Student: Which surface does this nanobody initially cover on its target, a hydantoinase A/oxoprolinase domain-containing protein from Entotheonella?

Target: MPKIGPPTVTGGLRLDDAVVRTGRCLFRVGGALESFDTPFYAREKLPLEQPINGPAIILQTDTTTVVPPACRCTAHTDGNLIITLES

Starting binder: QVQLQESGGGTVQPGGSLKLSCSAAPERTVYIAAMGWFRQAPGQEREFVAGISRFEDETYYADSVKGRFTISRDNAMNAVYLQMNSVKAEDTAVYYCAAAVGLRRVRAPEDYDYWGQGTQVTVSS

Predicted starting complex, target first:
Amino acid sequence: MPKIGPPTVTGGLRLDDAVVRTGRCLFRVGGALESFDTPFYAREKLPLEQPINGPAIILQTDTTTVVPPACRCTAHTDGNLIITLES
Amino acid sequence: QVQLQESGGGTVQPGGSLKLSCSAAPERTVYIAAMGWFRQAPGQEREFVAGISRFEDETYYADSVKGRFTISRDNAMNAVYLQMNSVKAEDTAVYYCAAAVGLRRVRAPEDYDYWGQGTQVTVSS
Repeated sequence: MPKIGPPTVTGGLRLDDAVVRTGRCLFRVGGALESFDTPFYAREKLPLEQPINGPAIILQTDTTTVVPPACRCTAHTDGNLIITLES
Repeated sequence: QVQLQESGGGTVQPGGSLKLSCSAAPERTVYIAAMGWFRQAPGQEREFVAGISRFEDETYYADSVKGRFTISRDNAMNAVYLQMNSVKAEDTAVYYCAAAVGLRRVRAPEDYDYWGQGTQVTVSS
């Protein structure tokens, strides 16, 4: 094993290039379930260190991350995803 | 951030044709899920004309334009087009391009996040 710590991910250049597919996903908005046309992204292709808007589904080998509407997600070079509320 | 620029507006005779274009310049961290065309005549509320979603390339039309107008897009949603055929006097309006990063109600203007400045279409004999 040439690497001891968590793997470093290489980001992509444009968010649009990270789209694997789209789908209709249900999210709760103001107490009601609403259907959104939702992009599904490959984690390794996300632009790094810059927030992207939900709704979105982020796909990794063993993990799926759900980014709701009115949330943002920032993909880190160390592989972490940080989700924040939009103000 | 997405900047939208409409073009192709002008004067056309009843029964004629006109093609509107909208170019999008999204920042590289922005995904556009859908684009649409809305129009507003003087003294009227802005009304939905046509929309297109990246989800299975679904297209949507107001009843008043079905069979006469066609919406299309380039592969990257960097541009959307409105082909207007068999135009009528009631099609006279300012036409606005709009873009949504997450679409739930294609016909609802409040669900679109970015708007162009509009292009005038005048149907005149």

Tutor: It covers a patch of mixed hydrophobic and charged residues. CDR1 lies along target Leu13 to Leu15 and reaches Val19, Pro39, Pro47 and Gln50. CDR2 meets target Asp16, Thr22 to Arg24 and Asp37, while CDR3 touches Glu34, Phe36 and Asp37. Numbering runs sequentially along each chain. All structures and binding effects here are predictions, not measurements.

Student: How does Y31R with L103Y stack up against the starting binder?

Tutor: Far behind it in predicted binding, with no reliable pose. Binder Tyr31 rests against target Leu15, Val19 and Pro39, a hydrophobic patch that probably suits arginine poorly. Binder Leu103 hydrogen-bonds to target Asp37, backbone to backbone. Either swap could be responsible.

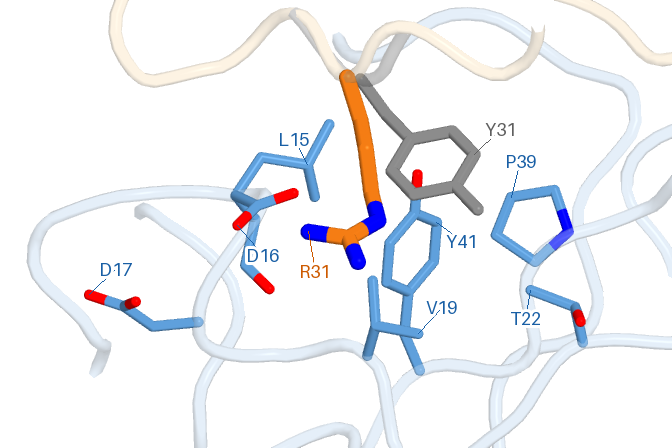
Y31R overlaid on the earlier pose near target Leu15, Val19 and Pro39, with the old side chain gray, the new orange and target residues blue. Here and below, any dashes link polar atoms that lie close in one sampled model; some don't hold up in repeat predictions, and the text doesn't count them.

Student: How do Y31E and L103A change affinity?

Tutor: They probably lower it sharply. Glutamate would bring the opposite charge to that same hydrophobic patch, and alanine shortens binder residue 103. No convincing complex emerges to separate their effects.

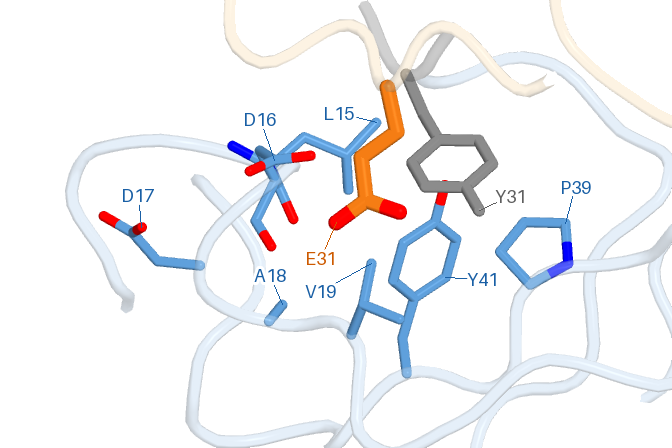
Y31E overlaid on the earlier pose near target Leu15, Val19 and Pro39.

Student: Is T29N with V101L a gain or a loss?

Tutor: A predicted gain. Binder Thr29, in CDR1, sits against target Pro47 and Gln50. Asn29 keeps Gln50 and trades Pro47 for a hydrogen bond to the Pro51 backbone, plausibly through its longer reach. In CDR3, Val101 has no lasting contact, whereas the larger Leu101 meets target Asn53. Both may help, and this mutant becomes the parent sequence.

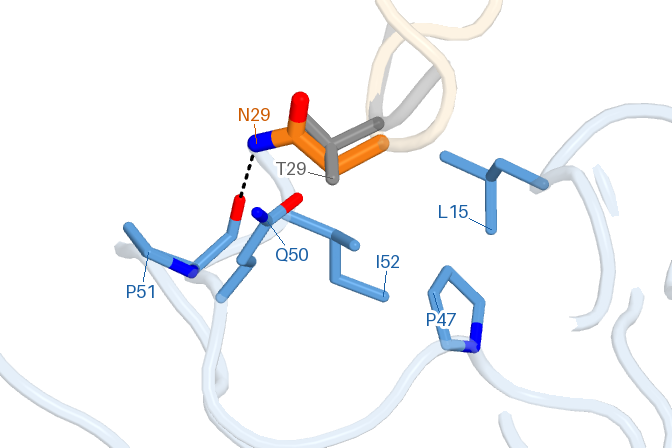
T29N beside target Pro47, Gln50 and Pro51.

Student: What do Y31R and E58D do to binding?

Tutor: They are expected to erode it severely, leaving the pose uncertain. Besides losing the Tyr31 ring, the binder shortens Glu58 in CDR2, which forms a salt bridge with target Arg24. Aspartate keeps the charge but may not reach.

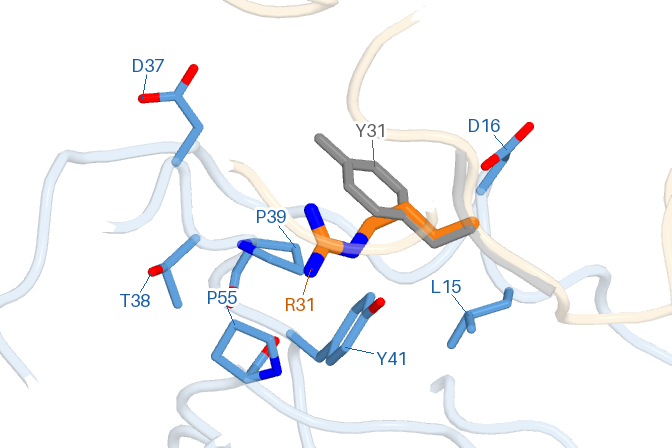
Y31R overlaid on the earlier pose near target Leu15, Pro39 and Tyr41.

Student: Does Y31N alone strengthen binding?

Tutor: No, modelled binding gets much weaker, and no dependable pose remains. This isolates binder position 31. Even a neutral polar replacement costs dearly, suggesting that the large ring's fit against target Leu15, Val19 and Pro39 matters.

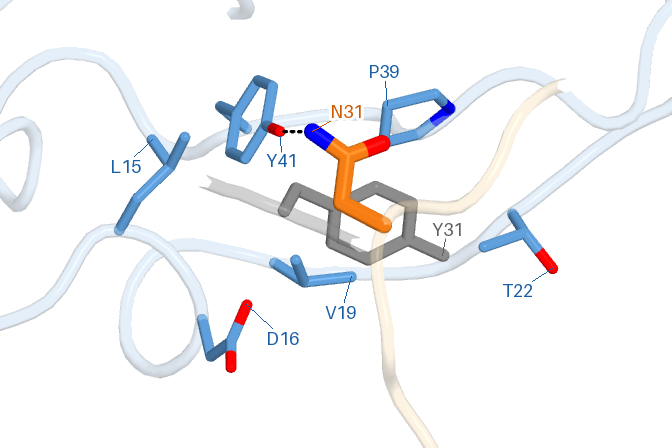
Y31N beside target Leu15, Val19 and Pro39.

Student: How does N29S compare with the parent sequence?

Tutor: It falls far behind in the predictions, without a settled pose. Serine can hydrogen-bond, but may be too short to reach the target Pro51 backbone as binder Asn29 does.

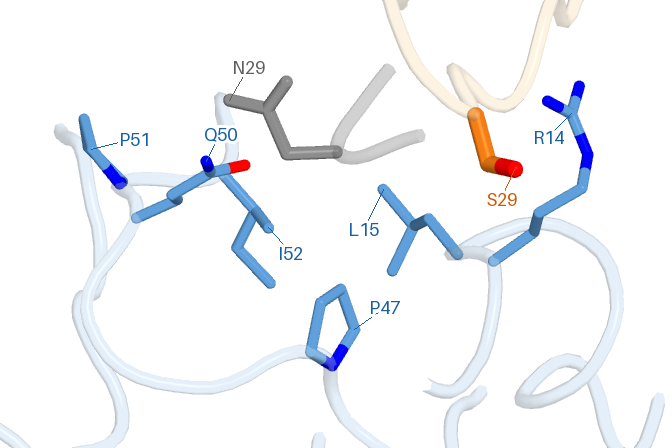
N29S overlaid on the earlier pose near target Gln50 and Pro51.

Student: How does N29T affect affinity?

Tutor: It probably lowers it greatly, and the pose becomes unreliable. Restoring threonine leaves Leu101 as the binder's only change from the start. Leu101 therefore seems insufficient without the Asn29 amide and its bond to target Pro51.

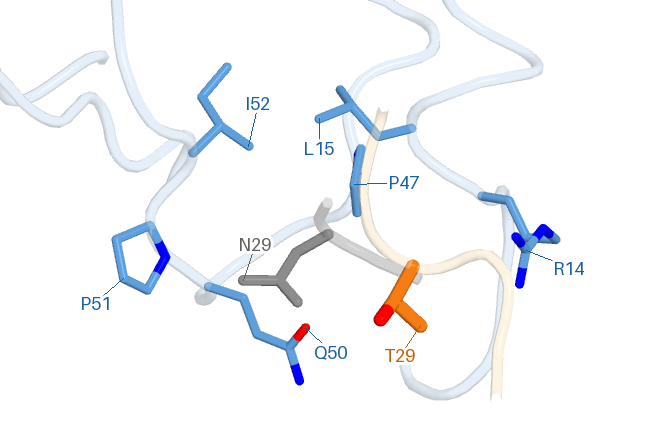
N29T overlaid on the earlier pose near target Pro47, Gln50 and Pro51.

Student: Is P26G a gain or a loss?

Tutor: Seemingly a heavy loss, with no clear pose predicted. Binder Pro26 has no regular target partner, so contacts don't explain it. Glycine may make CDR1 too flexible.

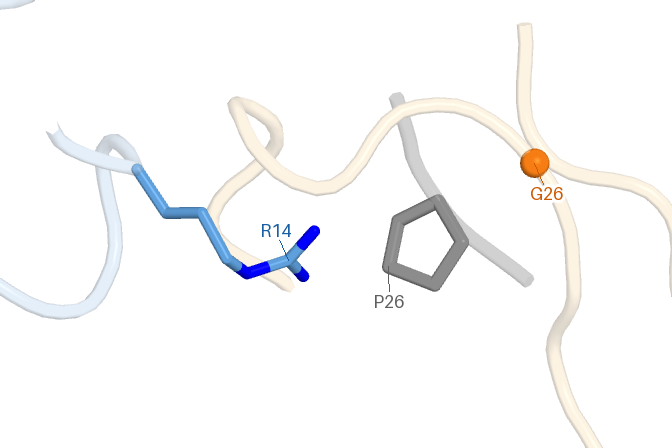
P26G overlaid on the earlier pose near target Arg14.

Student: Explain briefly how R28S and V30I change binding.

Tutor: They badly erode computed binding, and the mutant finds no firm placement. Binder Arg28 lies against target Arg14 and Gln50 and hydrogen-bonds to the Leu13 and Leu15 backbones. Serine lacks that reach. Isoleucine enlarges binder Val30, which only grazes target Leu15 and Asp16. Their effects can't be separated.

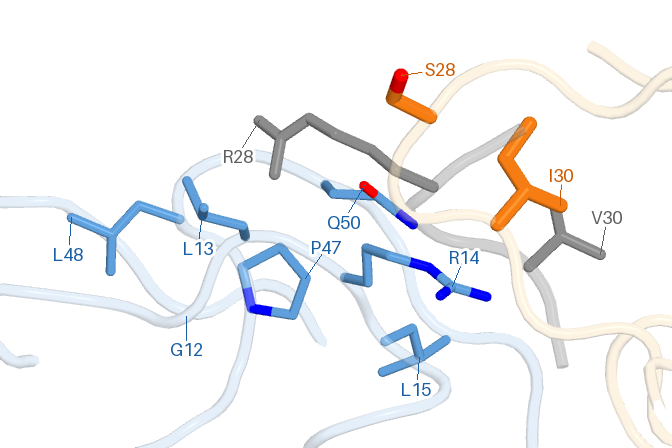
R28S and V30I, with target Leu13, Arg14, Leu15 and Gln50.

Student: Do R28Y and F55E strengthen binding?

Tutor: No, predicted binding weakens, and the binder sits differently. Its Tyr28 keeps none of arginine's contacts. In CDR2, Phe55 covers target Thr22, Gly23, Arg24 and Asp37, while Glu55 instead forms a salt bridge with Arg24. That charge pair apparently doesn't repay the combined losses.

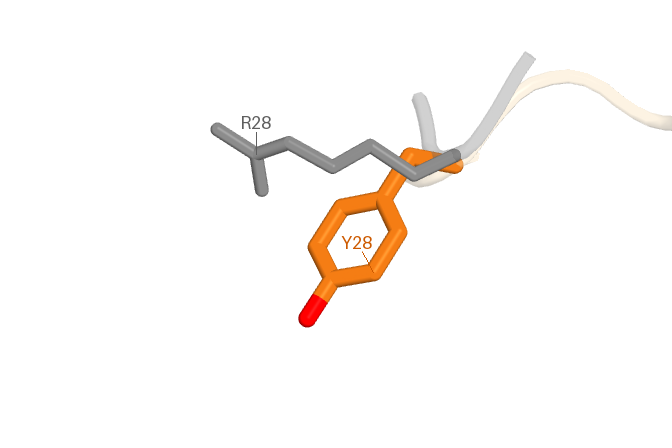
R28Y, with the old binder overlaid on the new pose and no target residue near enough to draw.

Student: Where does R28Q with E58D stand against the parent sequence?

Tutor: Far behind, by prediction, with no trustworthy pose. Glutamine may not reproduce binder Arg28's bond to the target Leu13 backbone, and Asp58 may fall short of target Arg24. Neither swap is isolated.

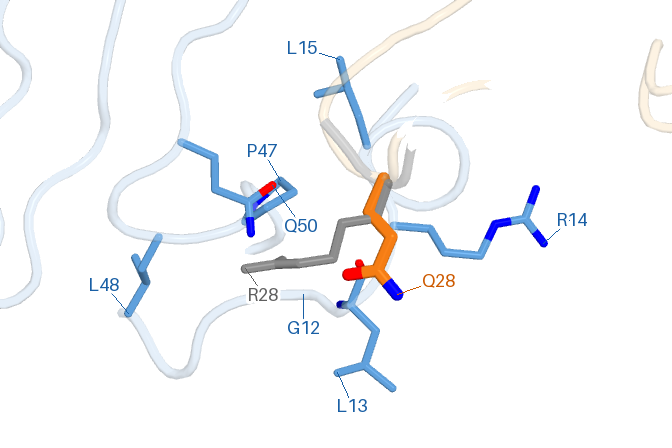
R28Q near target Leu13, Arg14 and Leu15.

Student: How do P26K and R104N change affinity?

Tutor: They probably raise it. Where proline has no partner, binder Lys26 forms a salt bridge with target Asp16. In CDR3, Arg104 touches target Glu34 and Phe36, while the shorter Asn104 keeps only Phe36. Binder Arg28 also loses its bond to target Leu13. The new charge pair may outweigh those losses, though credit is uncertain. Both swaps join the parent sequence.

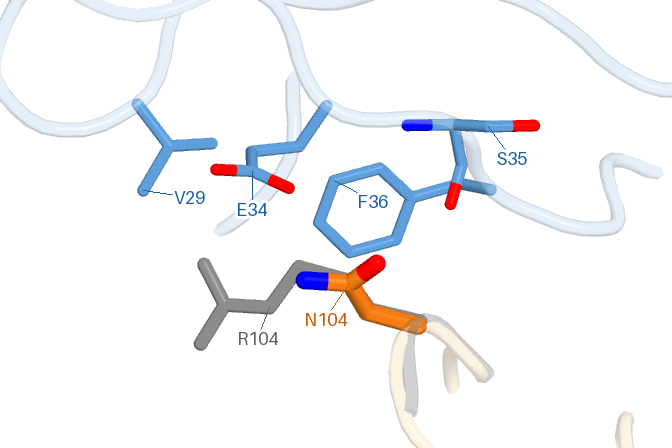
R104N beside target Glu34 and Phe36.

Student: Is K26N with N104W a gain or a loss?

Tutor: A large predicted loss, leaving the pose unresolved. Neutral Asn26 cannot keep the binder's salt bridge to target Asp16, and tryptophan may be too bulky beside target Phe36. Either could matter.

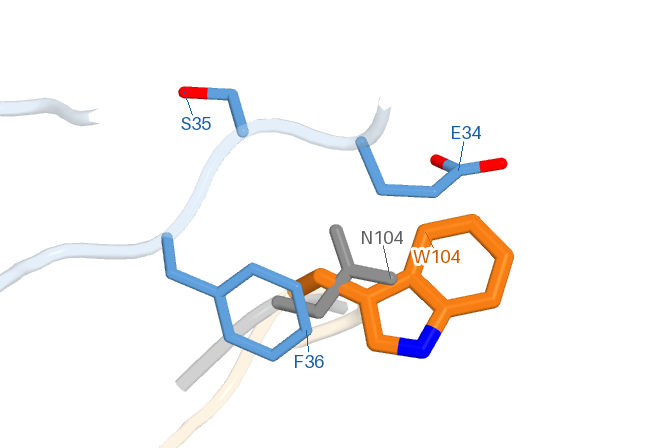
N104W overlaid on the earlier pose near target Glu34, Ser35 and Phe36.

Student: What do N29S and F55Y do to binding?

Tutor: They are expected to erode it greatly, with no credible pose. Binder Tyr55 would add a hydroxyl near target Thr22 to Arg24. But N29S is very costly alone in an earlier parent sequence, so this says little about tyrosine.

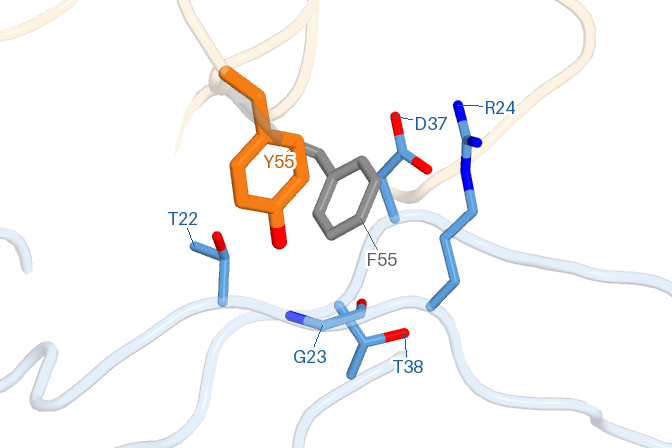
F55Y overlaid on the earlier pose near target Thr22, Arg24 and Asp37.

Student: Does R28L strengthen binding?

Tutor: Yes, modelled binding strengthens, and Leu28 enters the parent sequence. Local contacts don't explain why. Binder Arg28 touches target Gly12 and Arg14 and shares a backbone hydrogen bond with Leu15, whereas Leu28 has no persistent partner. A bond from binder Tyr60 to target Arg24 disappears too.

The binder instead moves onto the target's strands, with Tyr31 now against target Leu26, Arg28 and Leu33. Perhaps leucine, in this sequence, frees it for a better fit there.

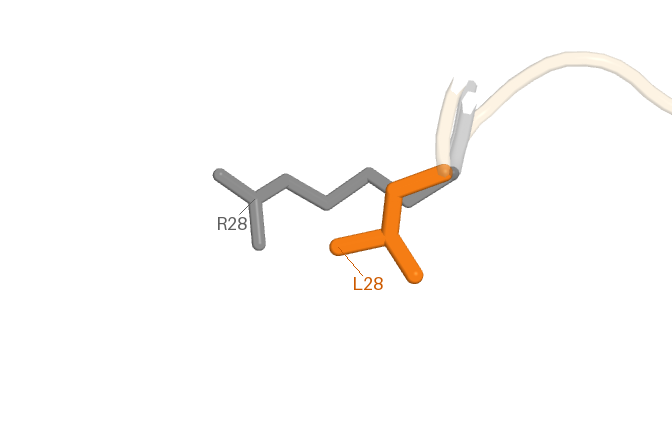
R28L, with the old binder overlaid on the new pose and no target residue near enough to draw.

Student: How does Y31F with L103S stack up?

Tutor: Far behind the parent sequence in computed binding, with a shifted pose. Binder Phe31 still lies against target Leu26, Arg28 and Leu33 and gains a backbone hydrogen bond with Leu26, but loses tyrosine's bond to Arg28. Binder Ser103 keeps leucine's backbone bond with target Arg24. The missing hydroxyl is a plausible cause, though losing leucine's bulk may also count.

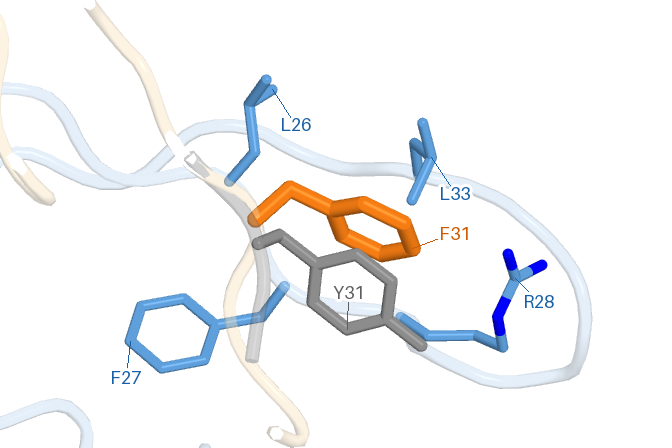
Y31F beside target Leu26, Arg28 and Leu33.

Student: How do A33I and P109E affect affinity?

Tutor: They probably lower it steeply, and no stable placement emerges. Binder Ala33, in CDR1, just brushes target Arg24 and Leu26, so isoleucine may crowd them. Pro109 has no consistent contact, but replacing it could reshape CDR3.

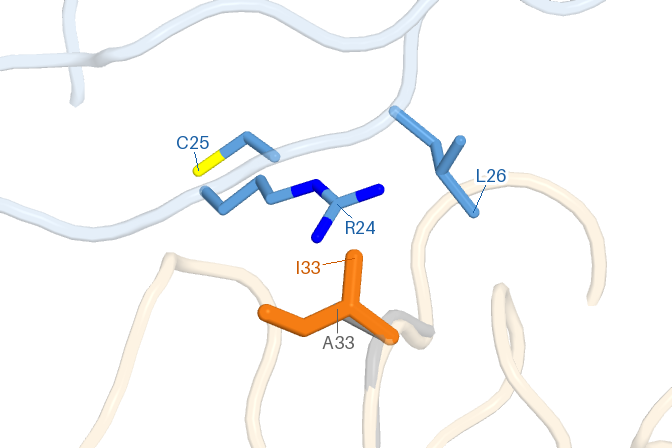
A33I overlaid on the earlier pose near target Arg24, Cys25 and Leu26.

Student: Is L28R with P109E a gain or a loss?

Tutor: A predicted loss. Unlike leucine, binder Arg28 engages the target, touching Arg14 and hydrogen-bonding to the Gly11 and Leu15 backbones, much as in the earlier pose. Glu109, like proline, has no lasting partner. The result fits the preference for Leu28, although Glu109 may contribute.

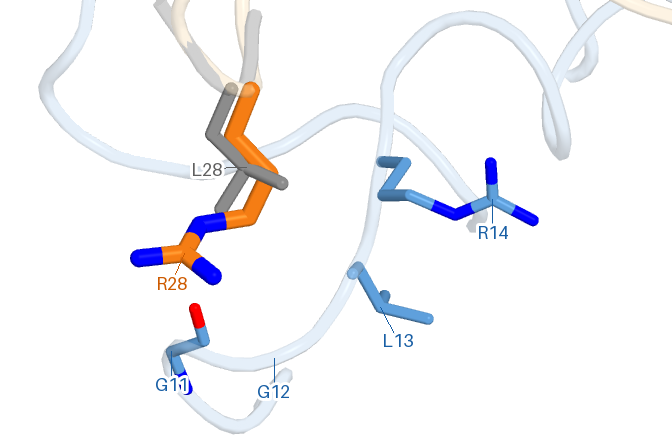
L28R beside target Gly11 and Arg14.

Student: Which design comes out best overall?

Tutor: The one carrying P26K, R28L, T29N, V101L and R104N. Its predicted binding is far better than the starting binder's, and its interface is modelled with confidence.

Final binder: QVQLQESGGGTVQPGGSLKLSCSAAKELNVYIAAMGWFRQAPGQEREFVAGISRFEDETYYADSVKGRFTISRDNAMNAVYLQMNSVKAEDTAVYYCAAALGLNRVRAPEDYDYWGQGTQVTVSS

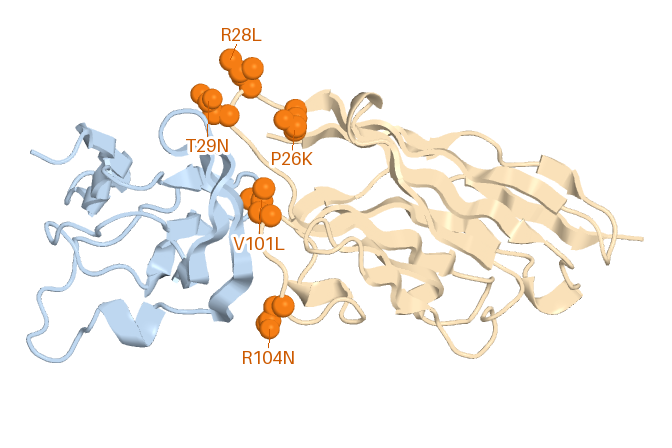
The final complex, with the target pale blue, the binder pale orange and side chains that differ from the start as orange spheres.

Student: What does this target want from a binder?

Tutor: The predictions favor covering its strands around Arg24 and Leu26. Binder Tyr31 supplies a ring against target Leu26, Arg28 and Leu33, plus a hydrogen bond to Arg28. Binder Phe55 adds an aromatic surface over target Arg24, Leu26 and Ser35, Arg54 leans on Leu26, and the hydrophobic Leu101 meets Ile57.

Polar contacts complete the fit. The acidic binder residues Asp111 and Asp113 pair with target Arg21, the backbone of binder Leu103 bonds with Arg24, and framework Gln1 hydrogen-bonds to Thr63 and the Thr64 backbone.

The predictions also favor leucine over arginine at binder position 28 and keeping Lys26, Asn29 and Asn104, although support for those three comes from the earlier pose. They argue against replacing Tyr31, serine or threonine at 29, and glycine at 26. Extra bulk at 33 or 104 and a shorter acid at 58 look risky too, but that evidence comes only from paired swaps.